Reshaping a nanobody interface with dual specificity protein phosphatase 2

The target is the rhodanese domain of human dual specificity protein phosphatase 2: EAERTLLLDCRPFLAFCRRHVRAARPVPWNALLRRRARGPPAAVLACLLPDRALRTRLVRGELARAVVLDEGSASVAELRPDSPAHVLLAALLHETRAGPTAVYFLRGGFDGFQGCCPDLCS

The starting binder is a nanobody (VHH): QLQLVESGGGLVQAGGSLRLSCTASGSSFLMGWFRQGPGKEREFVAYIFWSSGSTYYADSVKGRFTISRDNAKNTLYLQMNSLKSEDTAVYYCAAKELGQRGFGVWGKGTRVTVSS

Here is the predicted structure of the unmutated complex.
């Protein structure tokens, strides 16, 4: 369909497993990936979004929206530059720069979402 | 609201150099320069990834233009060397904000004229 949303969860994997927004995908993040996250945006995106078919669709502009969330940051200004959410947002913005995909950060993160929309979590 | 103000445009002889500046009221993840020549569509020149400092250039300016930034001053620069008459254009500073398709924040532009 015309509206396709990719929801990316930058919380630790164990937190994701306990509860997460329905249809969200966990983003891998660890000390090794932190070191690799300083590379070119395409390489960073390959590390954080390892599903190649999904990456290809994203880069081709076949998704309408990519949304990044973390634990509960109220805004992008609160993100440390070395955090997974900041790193992923930067890579996504670069890789979608020429196409129609809008990149979004969920204000309030998972904590805010589950408070207002618990039925959409599993 | 992010605001962008360009400066540094002017008249320069072919082969010369010029440095453009863009002062931003805040920071953004992706900022860059575009240009629009007489009778032409606006085209990409260069952009810089604010967090990493990675740079990207249009083929027509590679090796001649250098984009850089000063994070403390929220200022983006474009150093233009070996200028050619085809570089004559209005140069725009632009930023891509979250939630926007493409670059959604633009300056008013600064004119660069390259004479023979």
């Amino acid at each position: 369909e015309a509206e396709r949303t990719l929801l990316l969860d930058c919380r630790p994997f164990l937190a994701f497993c306990r509860r997460h927004v329905r249809a969200a995908r966990p983003v891998p993040w660890n000390a090794l990936l932190r070191r690799r996250a300083r590379g070119p945006p395409a390489a960073v995106l390959a590390c954080l979004l390892p599903d190649r078919a999904l990456r290809t669709r994203l880069v081709r502009g076949e998704l309408a929206r990519a949304v990044v969330l973390d634990e509960g940051s109220a805004s992008v200004a609160e993100l440390r530059p070395d955090s997974p959410a900041h790193v992923l947002l930067a890579a996504l913005l670069h890789e979608t720069r020429a196409g129609p995909t809008a990149v979004y950060f969920l204000r309030g993160g998972f904590d805010g979402f589950q408070g207002c929309c618990p039925d959409l979590c599993s | 609201q992010l605001q962008l103000v360009e400066s540094g445009g002017g008249l320069v002889q072919a082969g010369g150099s010029l440095r453009l500046s863009c002062t931003a009221s805040g920071s953004s993840f992706l900022m860059g320069w575009f240009r629009q020549g007489p009778g032409k569509e606006r085209e990409f020149v260069a952009y810089i990834f604010w967090s990493s400092g990675s740079t990207y250039y249009a083929d027509s300016v590679k090796g001649r233009f250098t984009i850089s930034r000063d994070n403390a001053k929220n200022t983006l620069y474009l150093q233009m060397n070996s200028l050619k008459s085809e570089d004559t254009a209005v140069y725009y500073c632009a930023a891509k904000e979250l939630g926007q398709r493409g670059f959604g924040v633009w300056g008013k532009g600064t004119r660069v004229t390259v004479s023979s």

All structures and binding outcomes here are computed; none comes from a measurement. Residues are numbered sequentially along each chain, not by an antibody scheme.

At the start, binder F29 in CDR1 lies against a mostly nonpolar helical surface formed by target V76, H86, L89, A90 and L93. Binder Y47, F49 and Y56, in and around CDR2, gather at target H94. CDR3 reaches from target L93 to the strand carrying V103. Each mutant is compared with the baseline, meaning the best design so far.

1. R101F replaces a CDR3 arginine that rests on target P100 and hydrogen-bonds to its backbone, close to the like charge of target R65. The predicted annotation for R101F is affinity-reducing, so the baseline stands. The mutant cannot be placed reliably on the target. Losing the hydrogen bond may cost more than relieving the repulsion gains.

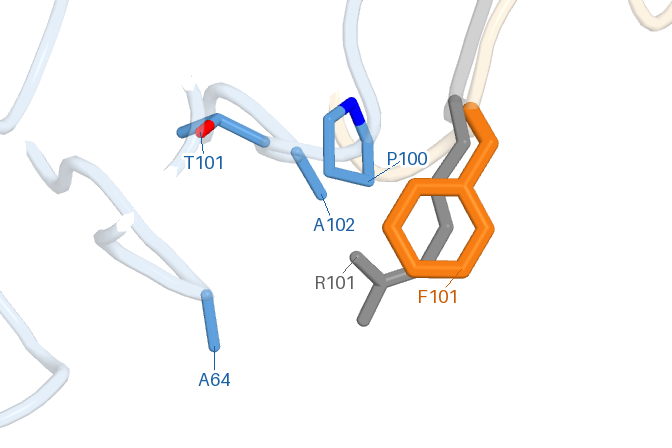
R101F is shown with the old side chain in gray, the new one in orange, and target A64, P100, T101 and A102 in blue. These views use one predicted model apiece and draw its polar contacts as dashes; the description keeps to bonds found in a majority of the models.

2. K96L changes a lysine early in CDR3 that lies against target L93 and R97. The replacement is predicted to make the binder bind worse and is dropped. No dependable binding geometry emerges. Leucine keeps nonpolar bulk, but this site may need a longer side chain with a polar, positive tip.

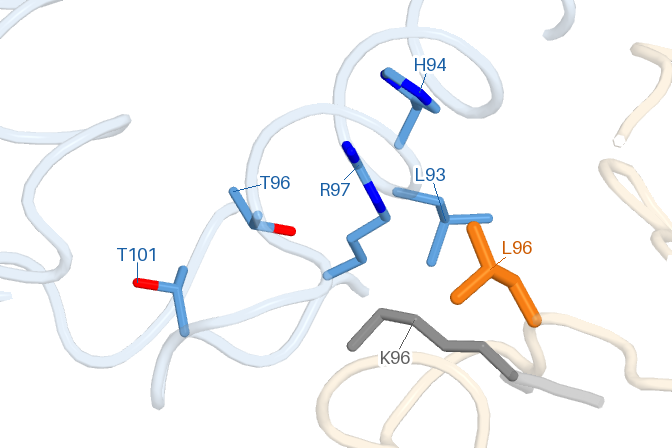
K96L is shown beside target L93, H94, T96, R97 and T101.

3. Q100S shortens a CDR3 glutamine that only grazes target T101 and A102. Carrying Q100S, the binder forms a modelled interaction about as strong as that of the baseline, and glutamine stays. The mutant's placement is uncertain, but the result suggests that this side chain contributes little.

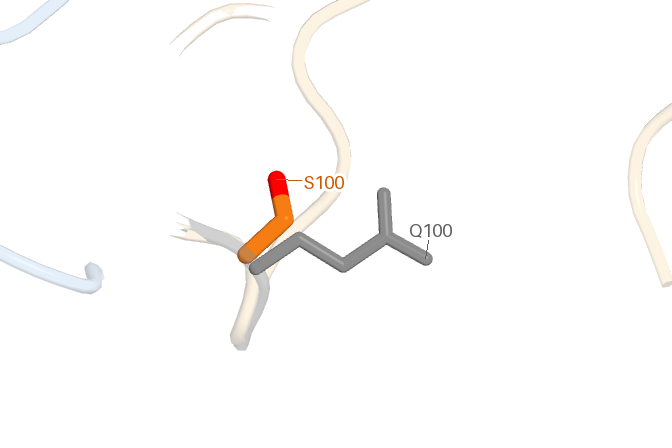
Q100S is shown with no target residue near enough to draw.

4. K96R returns to the lysine lying against target L93 and R97. Next to the baseline, the K96R mutant is predicted to bind better, and it becomes the new baseline. Arginine keeps the L93 contact and hydrogen-bonds to the backbones of target L93, T96 and T101, as well as to the T96 side chain. Its broad guanidinium group probably bridges the helix end and adjoining loop in a way that neither lysine nor leucine can.

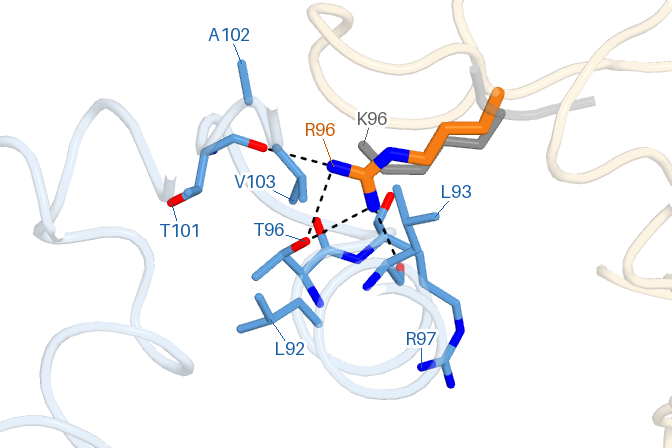
K96R is shown among target L92, L93, T96, R97, T101, A102 and V103.

5. G102L adds a branched side chain to a CDR3 glycine that brushes target R97 and G99. The computed annotation for G102L is strongly affinity-reducing, and glycine is retained. There is no trustworthy complex to inspect. Leucine may crowd the loop or prevent a backbone shape that glycine allows.

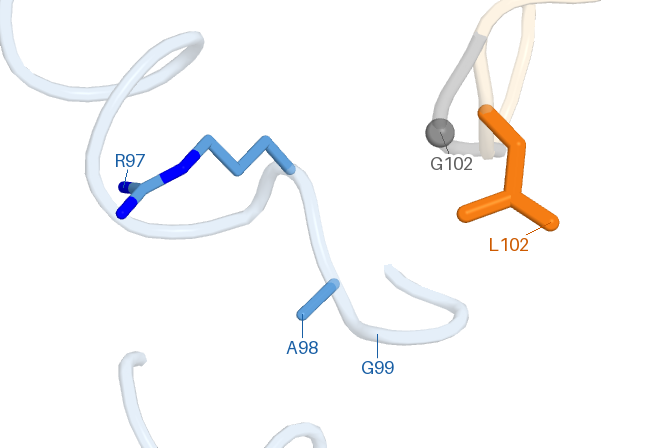
G102L is shown near target R97, A98 and G99.

6. L98Q puts a polar amide in place of the CDR3 leucine nestled against target L93 and V103. It is expected to make the binder bind far worse and is discarded. The mutant's position on the target is unresolved. An amide is plausibly a poor partner for these hydrocarbon side chains, which cannot replace the hydrogen bonds it makes with water.

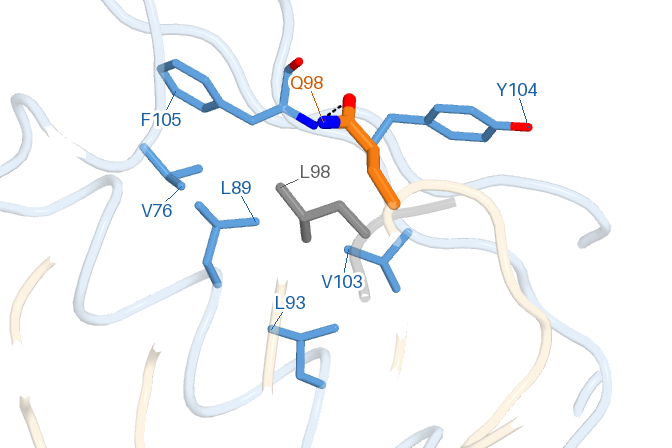
L98Q is shown with target V76, L89, L93, V103, Y104 and F105.

7. S51Q lengthens a CDR2 serine that hydrogen-bonds to target H86. With S51Q, the predicted interaction roughly matches that of the baseline, which stays unchanged. Glutamine leans on target A77, binder S52 takes over the H86 bond, and binder F49 reaches target L93. Meanwhile, binder F29 loses target H86 and L89, and binder R96 loses its bond to the target T96 backbone. The gains and losses appear to cancel.

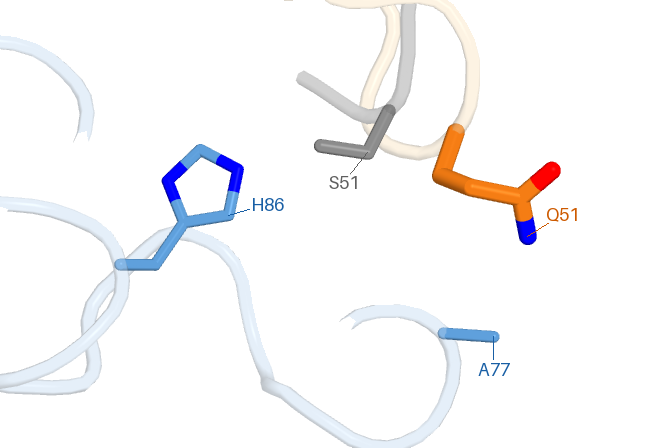
S51Q is shown beside target A77 and H86.

8. S52T adds a methyl group to the neighboring serine, which has only glancing contact with target H86. Next to the baseline, this mutant is computed to bind about equally well and is not kept. Threonine skims target A37 and R38. Binder S54 gains a hydrogen bond to the target R38 backbone while binder S51 loses its bond to target H86, probably an even trade.

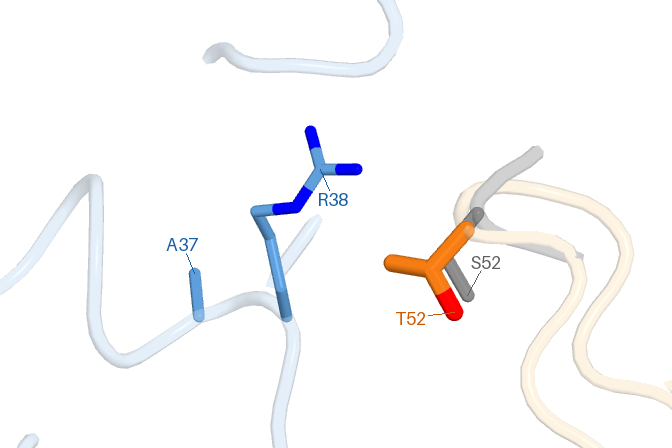
S52T is shown near target A37 and R38, with the old binder laid onto the new pose.

9. G99E gives an acidic side chain to a CDR3 glycine whose backbone hydrogen-bonds to that of target V103. The predicted annotation for G99E is affinity-enhancing, making K96R+G99E the baseline. Glutamate preserves the backbone bond and also lies against target Y104. The benefit likely comes from covering more of the strand, perhaps helped by the positive charge of nearby target R107.

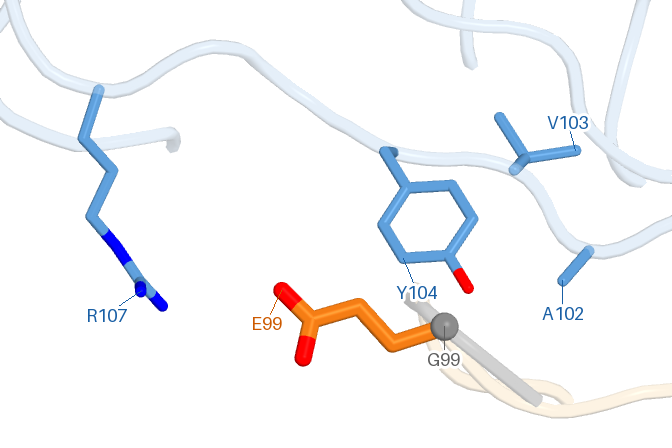
G99E is shown with target A102, V103, Y104 and R107.

10. F29N swaps in a small amide for the CDR1 ring that covers target V76, H86, L89 and L93. In the prediction, this makes the binder bind worse, so phenylalanine stays. Asparagine finds no lasting contact, and the binder shifts. Binder L30, F34 and F44 pick up contacts, while Y47, F49 and R96 give some up. The ring seems to anchor the binder on a nonpolar patch that asparagine is too small and polar to cover.

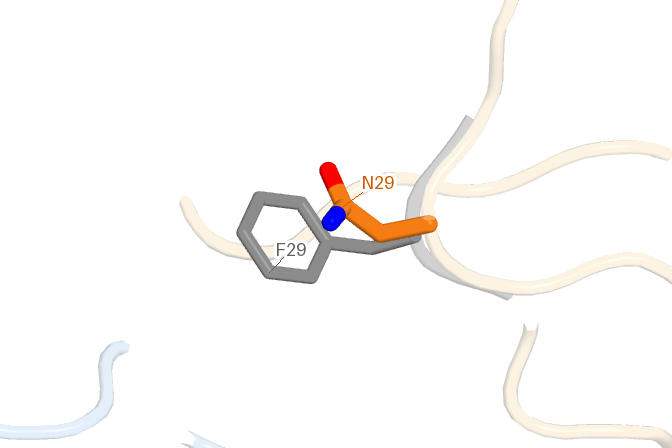
F29N is shown with the old binder laid onto the new pose and no target residue within drawing range.

11. S51R places a long, positive side chain on the CDR2 serine, now only lightly touching target H86. Carrying S51R, the binder forms a far weaker modelled interaction than the baseline does, and the replacement is dropped. No reliable arrangement is found. Since glutamine is tolerated here, arginine's extra reach or its charge, near target R80, may be responsible.

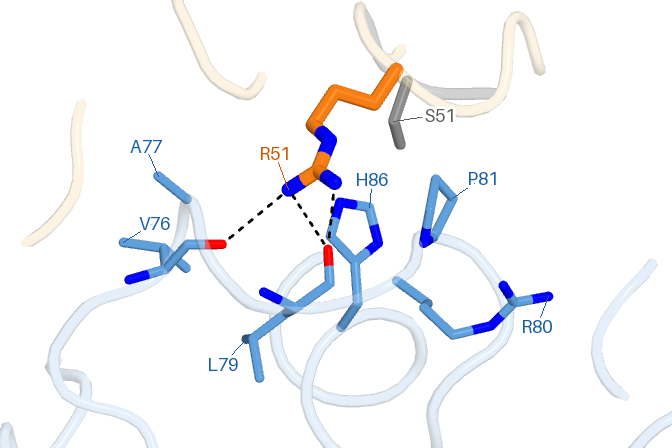
S51R is shown among target V76, A77, L79, R80, P81 and H86.

12. G104Y installs an aromatic ring late in CDR3, where glycine has no persistent target contact. Next to the baseline, the mutant is predicted to bind far better, and K96R+G99E+G104Y is carried forward. The tyrosine lies against target R97 and hydrogen-bonds to its backbone. As the binder shifts, its L30 meets target L93, its F44 meets target R97, and its L98 pairs backbone to backbone with target F105. Binder F49 leaves target H94, and binder R96 loses its target T96 bond and R97 contact. Both the tyrosine's own grip and the new strand pairing probably contribute.

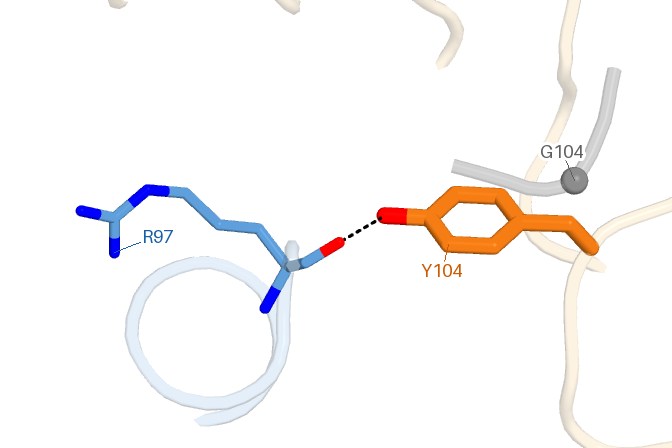
G104Y is shown beside target R97.

13. Q100Y enlarges the CDR3 glutamine, which now just brushes the target's Y104. The computed annotation for Q100Y is affinity-neutral, and the baseline holds. Tyrosine rests on target R107 and hydrogen-bonds to it, and binder R96 regains its target T96 bond, but binder F103 loses target G99. With serine also making little difference, this position seems permissive; added contacts need not improve a design.

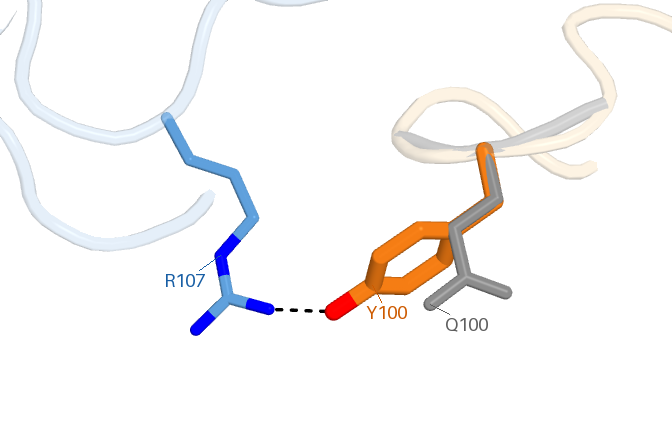
Q100Y is shown beside target R107.

14. R101Y replaces the CDR3 arginine whose backbone now hydrogen-bonds to target Y104. It is predicted to make the binder bind worse and is set aside. Tyrosine only grazes target V103 and Y104, and the bond is gone. Binder R96, L98 and E99 gain contacts, while L30, E99 and F103 lose others. Both aromatic replacements at this position fare worse, suggesting that flexible, polar arginine better supports the loop's shape.

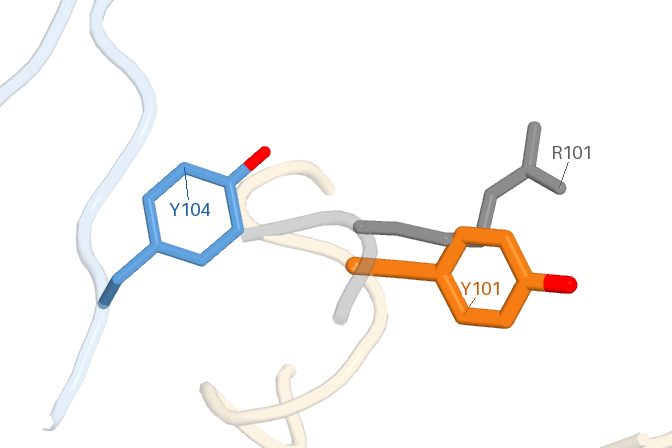
R101Y is shown beside target Y104.

15. G102L is tried on the current baseline, where the glycine's backbone pairs with that of target V103. Carrying G102L, the binder forms a predicted interaction far weaker than the baseline's, so glycine remains. Again, no credible placement emerges. A large loss in both settings suggests that the loop needs glycine's small size or backbone freedom.

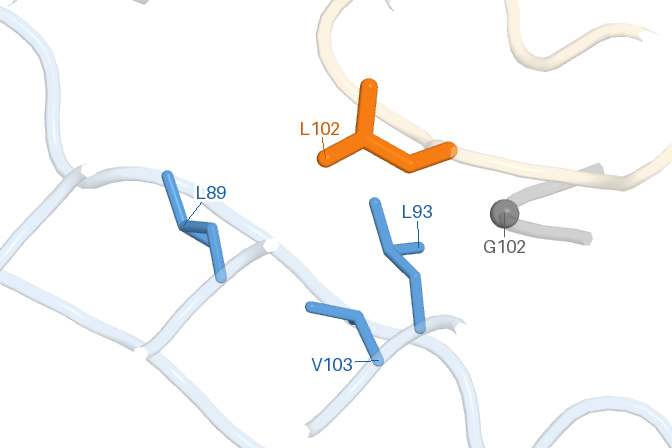
G102L is shown near target L89, L93 and V103, with the old binder laid onto the new pose.

16. Y104N shrinks the binder tyrosine that lies along target R97 and bonds to its backbone. Next to the baseline, this mutant is expected to bind far worse and is not adopted. Asparagine holds no stable contact, and the binder moves. Its F44 loses target R97, its F29 trades target V76 for A90, and its L30 trades target L93 for H94 and R97. Like glycine, asparagine apparently lacks the reach and flat surface to hold R97.

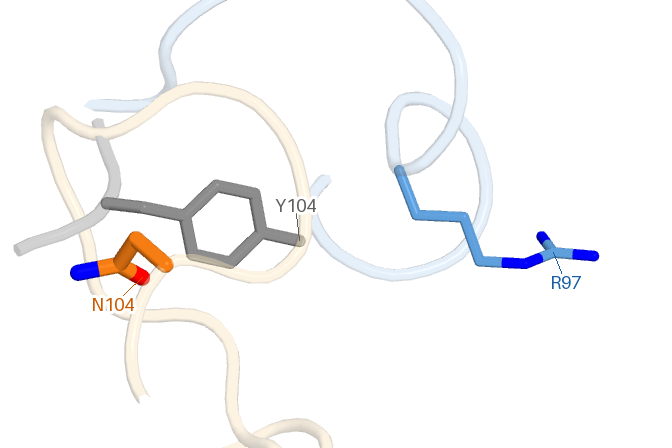
Binder Y104N is shown with target R97.

The best design overall is K96R+G99E+G104Y, predicted to bind far better than the start through a confidently modelled interface: QLQLVESGGGLVQAGGSLRLSCTASGSSFLMGWFRQGPGKEREFVAYIFWSSGSTYYADSVKGRFTISRDNAKNTLYLQMNSLKSEDTAVYYCAARELEQRGFYVWGKGTRVTVSS

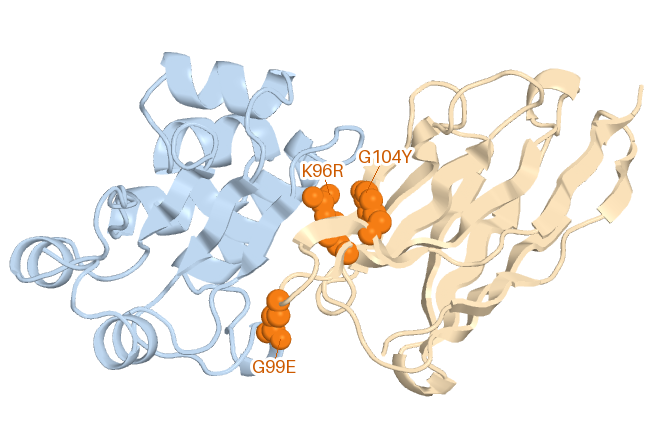
The final complex is shown with the target in pale blue, the binder in pale orange, and the side chains from K96R+G99E+G104Y as orange spheres.

The predictions favor a binder that covers the target's nonpolar helical surface while pairing with the adjacent strand. That calls for a large hydrophobic ring at binder position 29, over target V76, L89 and L93, and a nonpolar side chain at 98, against target L93 and V103. Binder F44, Y47, F49 and Y56 add aromatic packing from target A90 to R97. Arginine is favored at binder position 96, reaching the target T101 backbone, and tyrosine at binder position 104, holding target R97.

Along the strand, the backbones of binder L98 and G102 pair with target F105 and V103, with glycine strongly preferred to leucine at 102. Glutamate is favored at binder position 99, where it ends up against target S75 and R107 and bonded to the V76 backbone. Binder positions 52 and 100 tolerate the replacements tried, without gain. The predictions disfavor polar amides at binder positions 29, 98 and 104, leucine at 96 and 102, aromatic rings at 101, and arginine at 51.